The surface our binder covers is a largely oily patch, built from a short helix, part of a strand and the loops beside them, with positively charged side chains along one edge. It belongs to a dUTPase-like domain-containing protein from Prevotellaceae. All the structures and binding effects here are computed, and none is measured.

Here is the target: MSKSGTKINVELVTHGCFPTKSYETDAAYDLHCSKDTEVIPNKRFYVPLGFKIQLPSNMKMLIQPRSGMSGKGMLLDVYFPSWLLHGYYLGKVRANLDVILGLIDCGYGEEVHAIVKSGRWRLKHRIMRMLGFKFIIPYSLRICQGAFTYVPDTNLELGKVTGTRSGLGSTDKN

And here is the starting minibinder: ERYRIRADDPDQAERVIRAAMASDDSDYKRRVARNIAKGFLIDDDDDDDGMTIYFTDKDDFDRFKELWREYAEQ

The binder has 74 residues, so any higher residue number belongs to the target. Its first helix lies against target L123, I127, M130 and L131, its second against F80, W83, L84 and F133, and an aspartate-rich loop runs past R122 and K124. Each trial mutates the best design so far, which we call the baseline, and is compared with it.

We begin with M21F/A37I/D44V/D46V, which is predicted to bind much more weakly. Binder A37, in the second helix, nestles among target F80, L90 and F133, where isoleucine may not fit. Phenylalanine also replaces the methionine against L131, and two negative charges disappear near R122. The model cannot place this variant reliably, so these explanations are guesses.

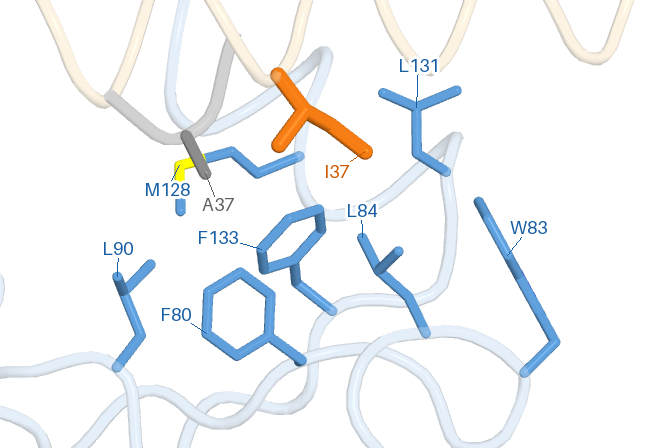
A37I amid target F80, L90 and F133, with the old side chain gray, the new one orange and target residues blue, as in the other close-ups. Only one of the repeated predictions is pictured each time, with dashes for its possible hydrogen bonds; some don't hold up in repeat predictions, and the text doesn't count them.

Trial 2, R2L/M21I/G39N/G50V, is expected to be a weaker binder. Position 21 trades target L131 for W83, and the binder settles differently. N39 and I42 gain backbone hydrogen bonds to K124, and D43 pairs with R122, but the first helix loses contacts with L123 and M130. The polar gains apparently do not repay the lost packing. Positions 2 and 50 make little contact either way.

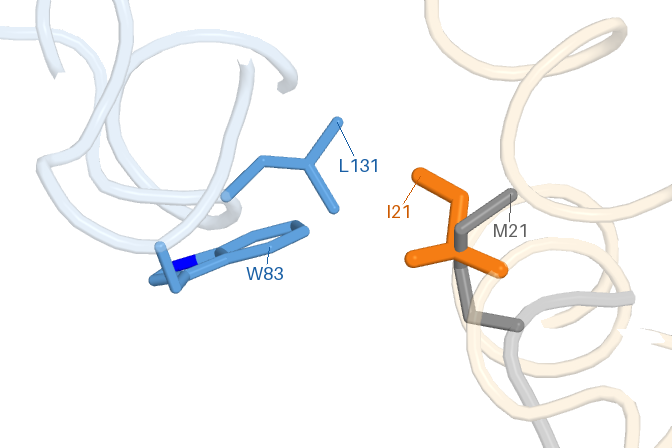
M21I near target W83 and L131, with the old binder superimposed on the new pose.

With I17V/R18E/A33I/F40L, the design is predicted to bind far more weakly. V17 keeps target I127 and M130 and adds L131, but E18 only grazes M130, which the arginine lay against. In the loop, leucine gives up the phenylalanine's contacts with L90, V93 and H125. I33 reaches L131, yet its helix loses contacts with L84, L85 and F133, perhaps because the larger residue props it away.

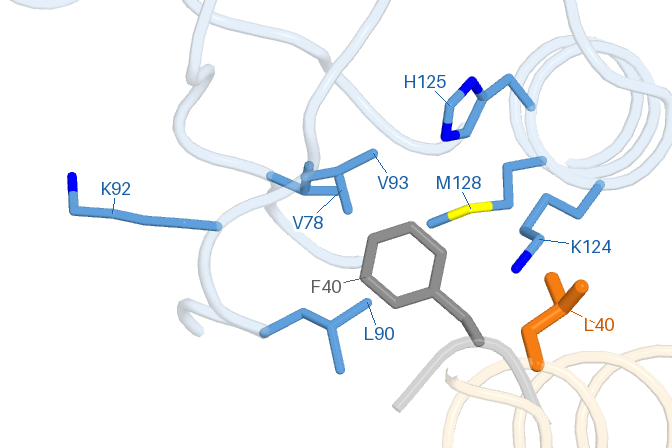
F40L beside target L90, V93, K124, H125 and M128.

Next comes A33Y/R34Y/A37E/D44S, expected to be a much weaker binder, with no trustworthy placement on the target. Tyrosines replace residues that lay against W83, L84 and L85, while D44 had little contact to lose. A37E is a natural suspect, since it puts a charge among hydrophobic side chains, but crowding at 33 could matter too.

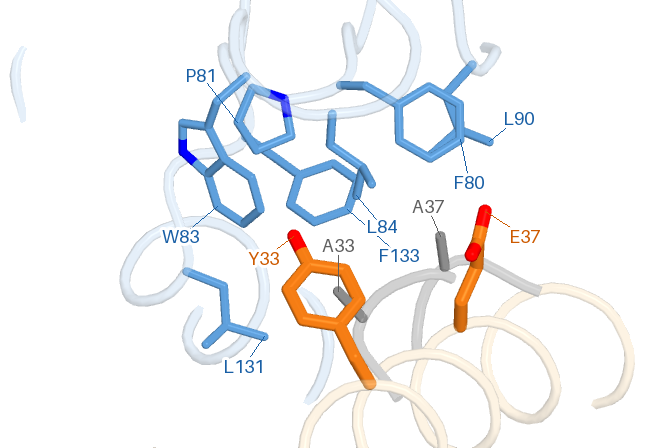
A33Y and A37E facing target F80, W83, L84, L90 and F133.

In trial 5, M21G/D48W is predicted to bind more weakly. Glycine removes the side chain that covered target L131 and tends to loosen a helix. The first helix moves, so that P10 now meets I127 and M130 while I17 leaves I127. W48 retains the backbone hydrogen bond to R122, which makes the missing methionine the likelier cause.

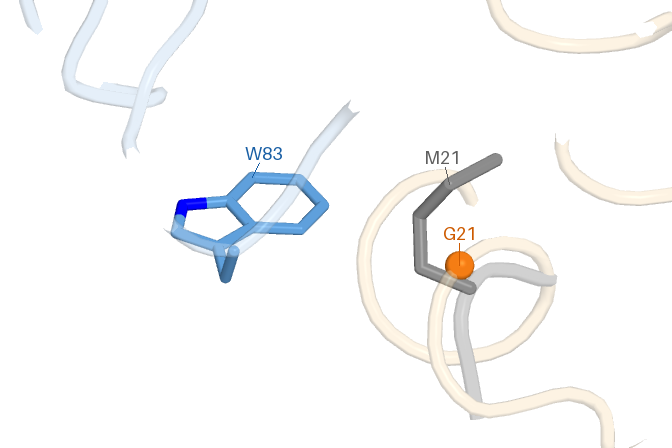
M21G near target W83, with the old binder overlaid on the new pose.

For P10L/E14D/M21E/M51R, we expect a far weaker binder, and the model finds no convincing arrangement. Binder M21 covered L131, and M51, on a strand, lay against L123, K124 and I127. Both become charged, plausibly a poor match for such greasy partners. Aspartate also shortens the side chain that reached M130, and leucine adds bulk near L123.

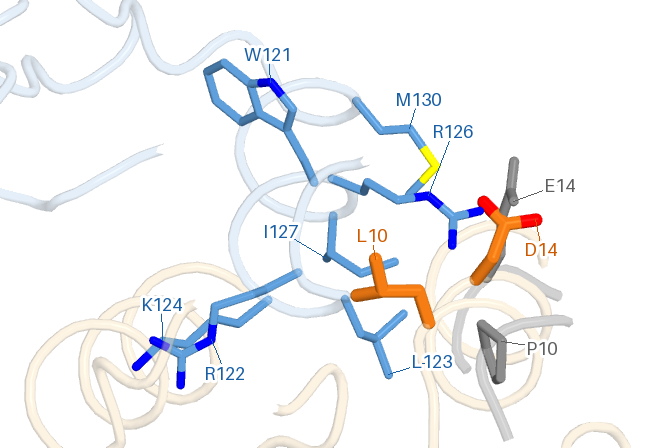
E14D and P10L near target L123, R126 and M130, with the variant placed on the earlier design's pose.

Trial 7 is P10A/A33T/R34Q/F40H, and it is predicted to bind more tightly. Alanine, well suited to a helix, rests on target L123, which proline only brushed. T33 keeps W83 and adds L84 and F133, so a modest increase in size seems to fill space usefully. Q34 holds L84 but lets go of L85. H40 gives up L90, keeps V93 and M128, and hydrogen bonds to H125. Meanwhile A13 leaves L123, and D48 loses its bond to R122. We cannot credit any one mutation, and all four enter the baseline.

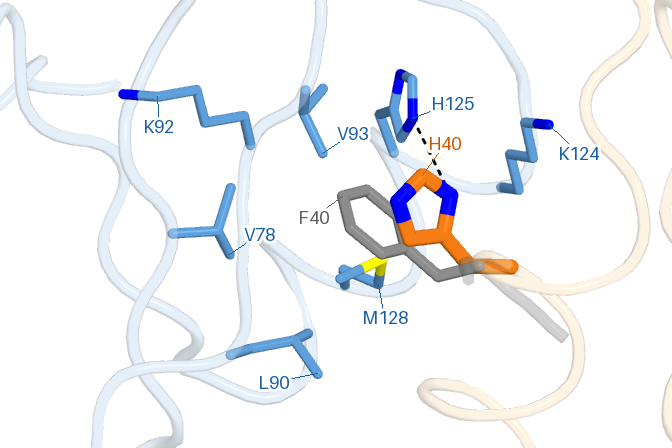
F40H among target L90, V93, H125 and M128.

Adding K29L/L41G gives what is expected to be a stronger binder. Leucine in the second helix lies against target W83, which lysine hardly reached, and it offers the indole ring a nonpolar partner. G41 gives up L90, but glycine may let the loop rearrange: D47 now hydrogen bonds to L123, backbone to backbone, and D48 meets R120. T33 picks up L131 as I36 loses its hold there. The two mutations are not tested separately, and both are carried forward.

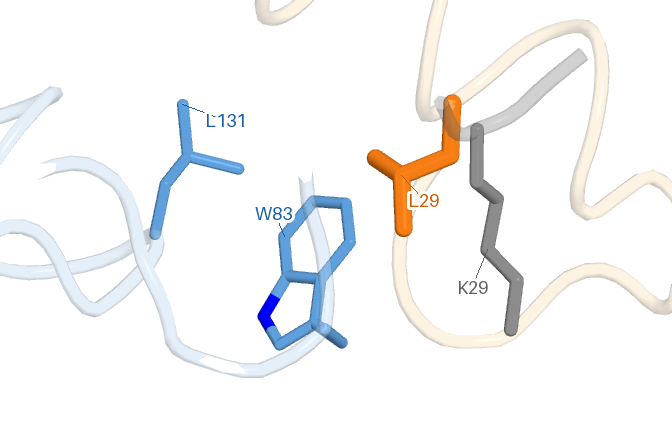
K29L beside target W83 and L131.

Now R15K/R18D/I42L/D47P, which is predicted to bind much more weakly and cannot be positioned with confidence. Binder R15 and I42 had no lasting contact with the target. Aspartate at 18, however, is probably too short to lie along M130. Proline at 47 restricts the backbone and lacks an amide hydrogen, either of which could upset the bond to L123.

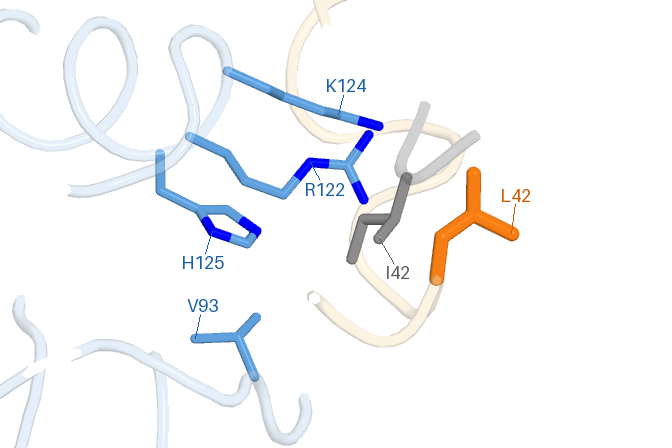
I42L in the vicinity of target V93, R122, K124 and H125.

Trial 10, A10E/G50F, is expected to yield a much weaker binder. E10 keeps target L123 and even adds a salt bridge to R126, while F50 finds no stable partner. Elsewhere, D47 loses its backbone bond and A37 loses F80. Replacing glycine may distort the loop, though the glutamate could also be responsible. A new salt bridge is no guarantee of a better design.

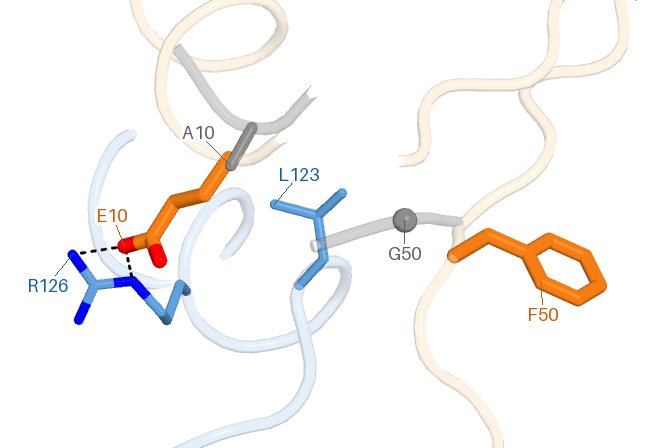
A10E and G50F near target L123 and R126.

A7D/I17K/R18Q/D43A is predicted to bind far more weakly, and its position on the target is uncertain. Binder A7 and D43 were only marginally in contact, and R18 lay against M130. I17, though, sat in the middle of I127, M130 and L131, so burying a lysine there is the most plausible problem.

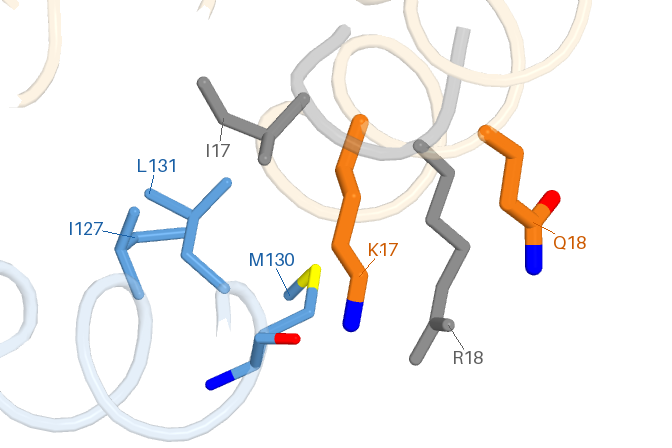
I17K and R18Q facing target I127, M130 and L131, with the variant overlaid on the earlier design's pose.

From Q34F/I36L/A37G/D47N we expect a weaker binder. F34 exchanges target L84 for F80 and L85, T33 gains P81, and L36 is as loosely engaged as the isoleucine was. Without alanine's methyl group, G37 only skims F80, L90 and F133, and N47 loses the bond to L123. Glycine may leave a hollow at 37, where isoleucine earlier may have been too large.

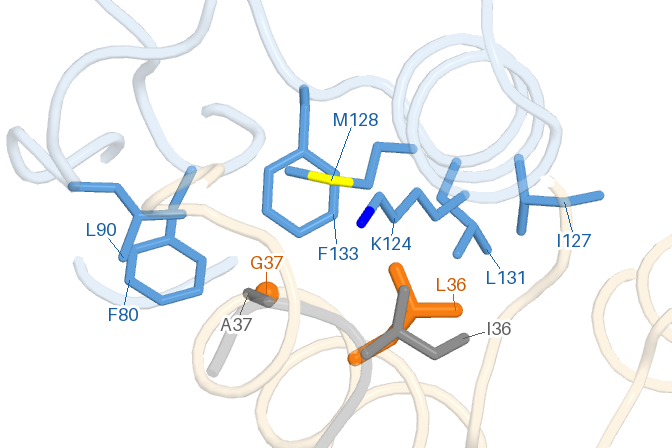
A37G and I36L near target F80, L90, I127, M128, L131 and F133.

In trial 13, A10W/E14I/H40K/D47F is predicted to bind much more weakly, with no dependable model of the complex. Tryptophan may overfill the space beside target L123, isoleucine changes the shape presented to M130, and phenylalanine replaces the aspartate whose backbone held L123. H40 by now only brushes K124, so its earlier contacts have not lasted, and lysine there would bring like charges together.

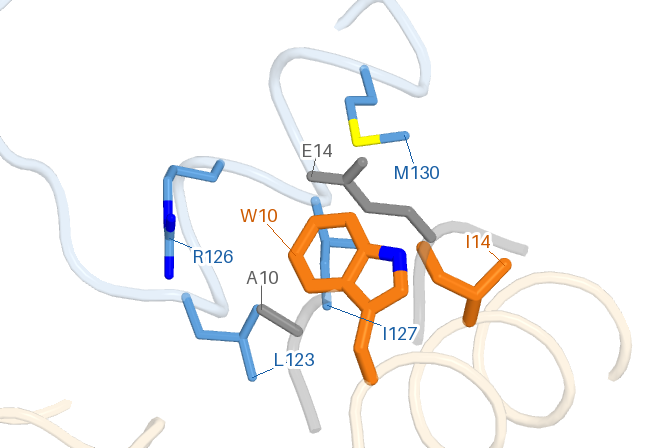
A10W and E14I alongside target L123, R126, I127 and M130.

I17L/R18S/G41V/D47N is expected to be a far weaker binder. L17 keeps target I127 and M130 but misses L131, serine scarcely reaches M130, and V41 finds no partner. N47 again loses the L123 bond. Although D43 and D45 gain backbone hydrogen bonds to K124 and R122, D48 lets go of R120 and R126. Even conservative substitutions, it seems, can disturb both helix packing and loop shape.

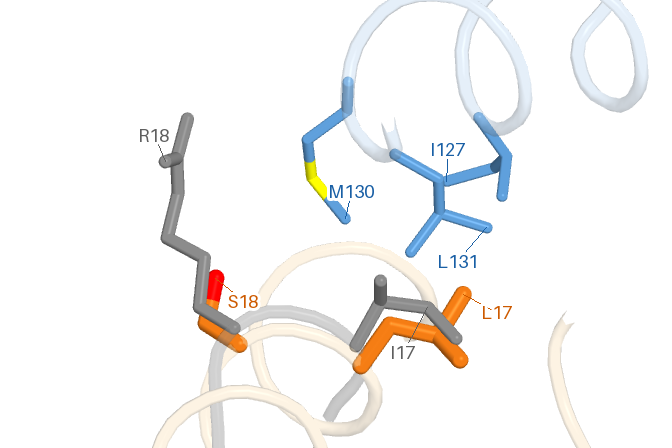
I17L and R18S next to target I127, M130 and L131.

With T33L/D47W/D48L/T52E, the design is predicted to bind much more weakly, and no placement is reliable. Binder T33 fitted among W83, L84, L131 and F133, where leucine may be too big. The loop loses two negative charges, including the one paired with R120. T52 was only in glancing contact with K124.

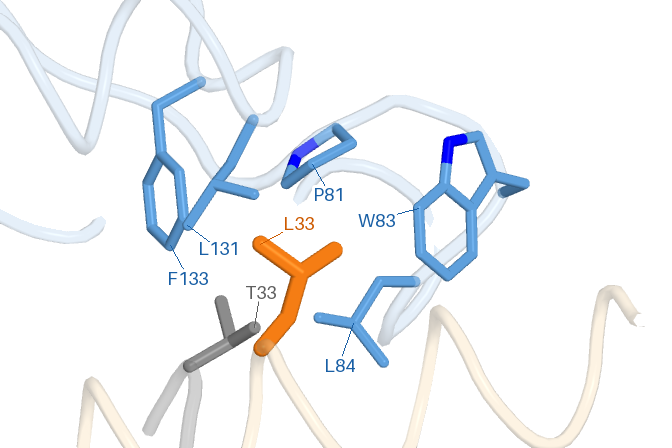
T33L surrounded by target W83, L84, L131 and F133.

Trial 16, E14K/I36F/D46W/D48L, is expected to make a much weaker binder, again without a credible pose. It removes the aspartates that formed salt bridges with target K124 and R120, and reverses the charge beside M130, which probably suits this basic edge poorly. Phenylalanine might also crowd the spot where I36 lightly met I127, M128 and L131.

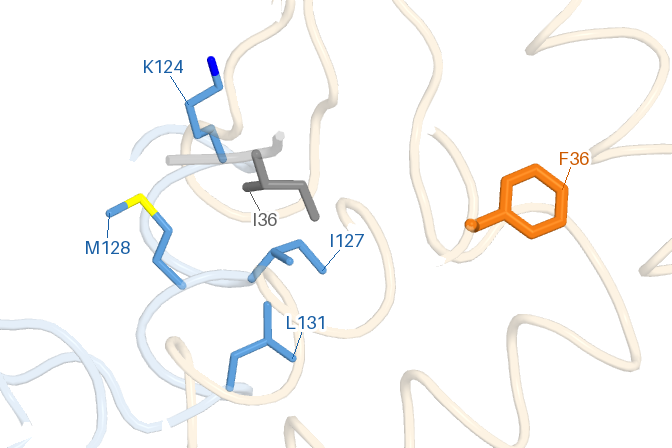
I36F near target K124, I127, M128 and L131, with the variant superimposed on the earlier design's pose.

The best design overall is therefore the one from trial 8, carrying P10A/K29L/A33T/R34Q/F40H/L41G. It is predicted to bind much more tightly than the starting design, and its interface is modelled with confidence.

Its sequence is: ERYRIRADDADQAERVIRAAMASDDSDYLRRVTQNIAKGHGIDDDDDDDGMTIYFTDKDDFDRFKELWREYAEQ

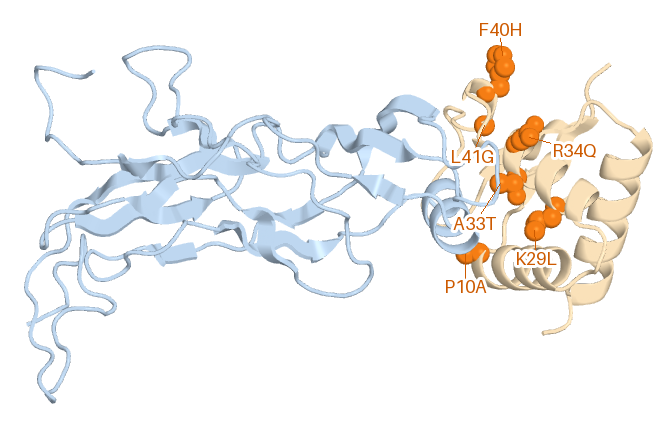
The whole final complex, with the target pale blue, the binder pale orange and side chains that differ from the start as orange spheres.

So what does this target want? Bearing in mind that mutations always came in groups, the predictions favor closely fitted nonpolar side chains over its helix: binder I17 and M21 against M130 and L131, with I17 and M51 covering I127. A small A10 meets L123, and the long side chains of E14 and R18 flank M130. On the second helix, they favor leucine at 29 against W83, with R30 and Q34 along L84, a compact threonine at 33, and alanine at 37 among F80, L90 and F133.

At the basic edge, the predictions favor an acidic loop, with binder D46 pairing with target K124, D48 and D49 with R120, and the backbone of D47 bonding to L123. Glycines at 41 and 50 may help that loop take its shape. They argue against charges at 17, 21, 37 or 51, bulky residues at 10, 33 or 37, shorter side chains at 18, and replacing the loop's aspartates with hydrophobic residues.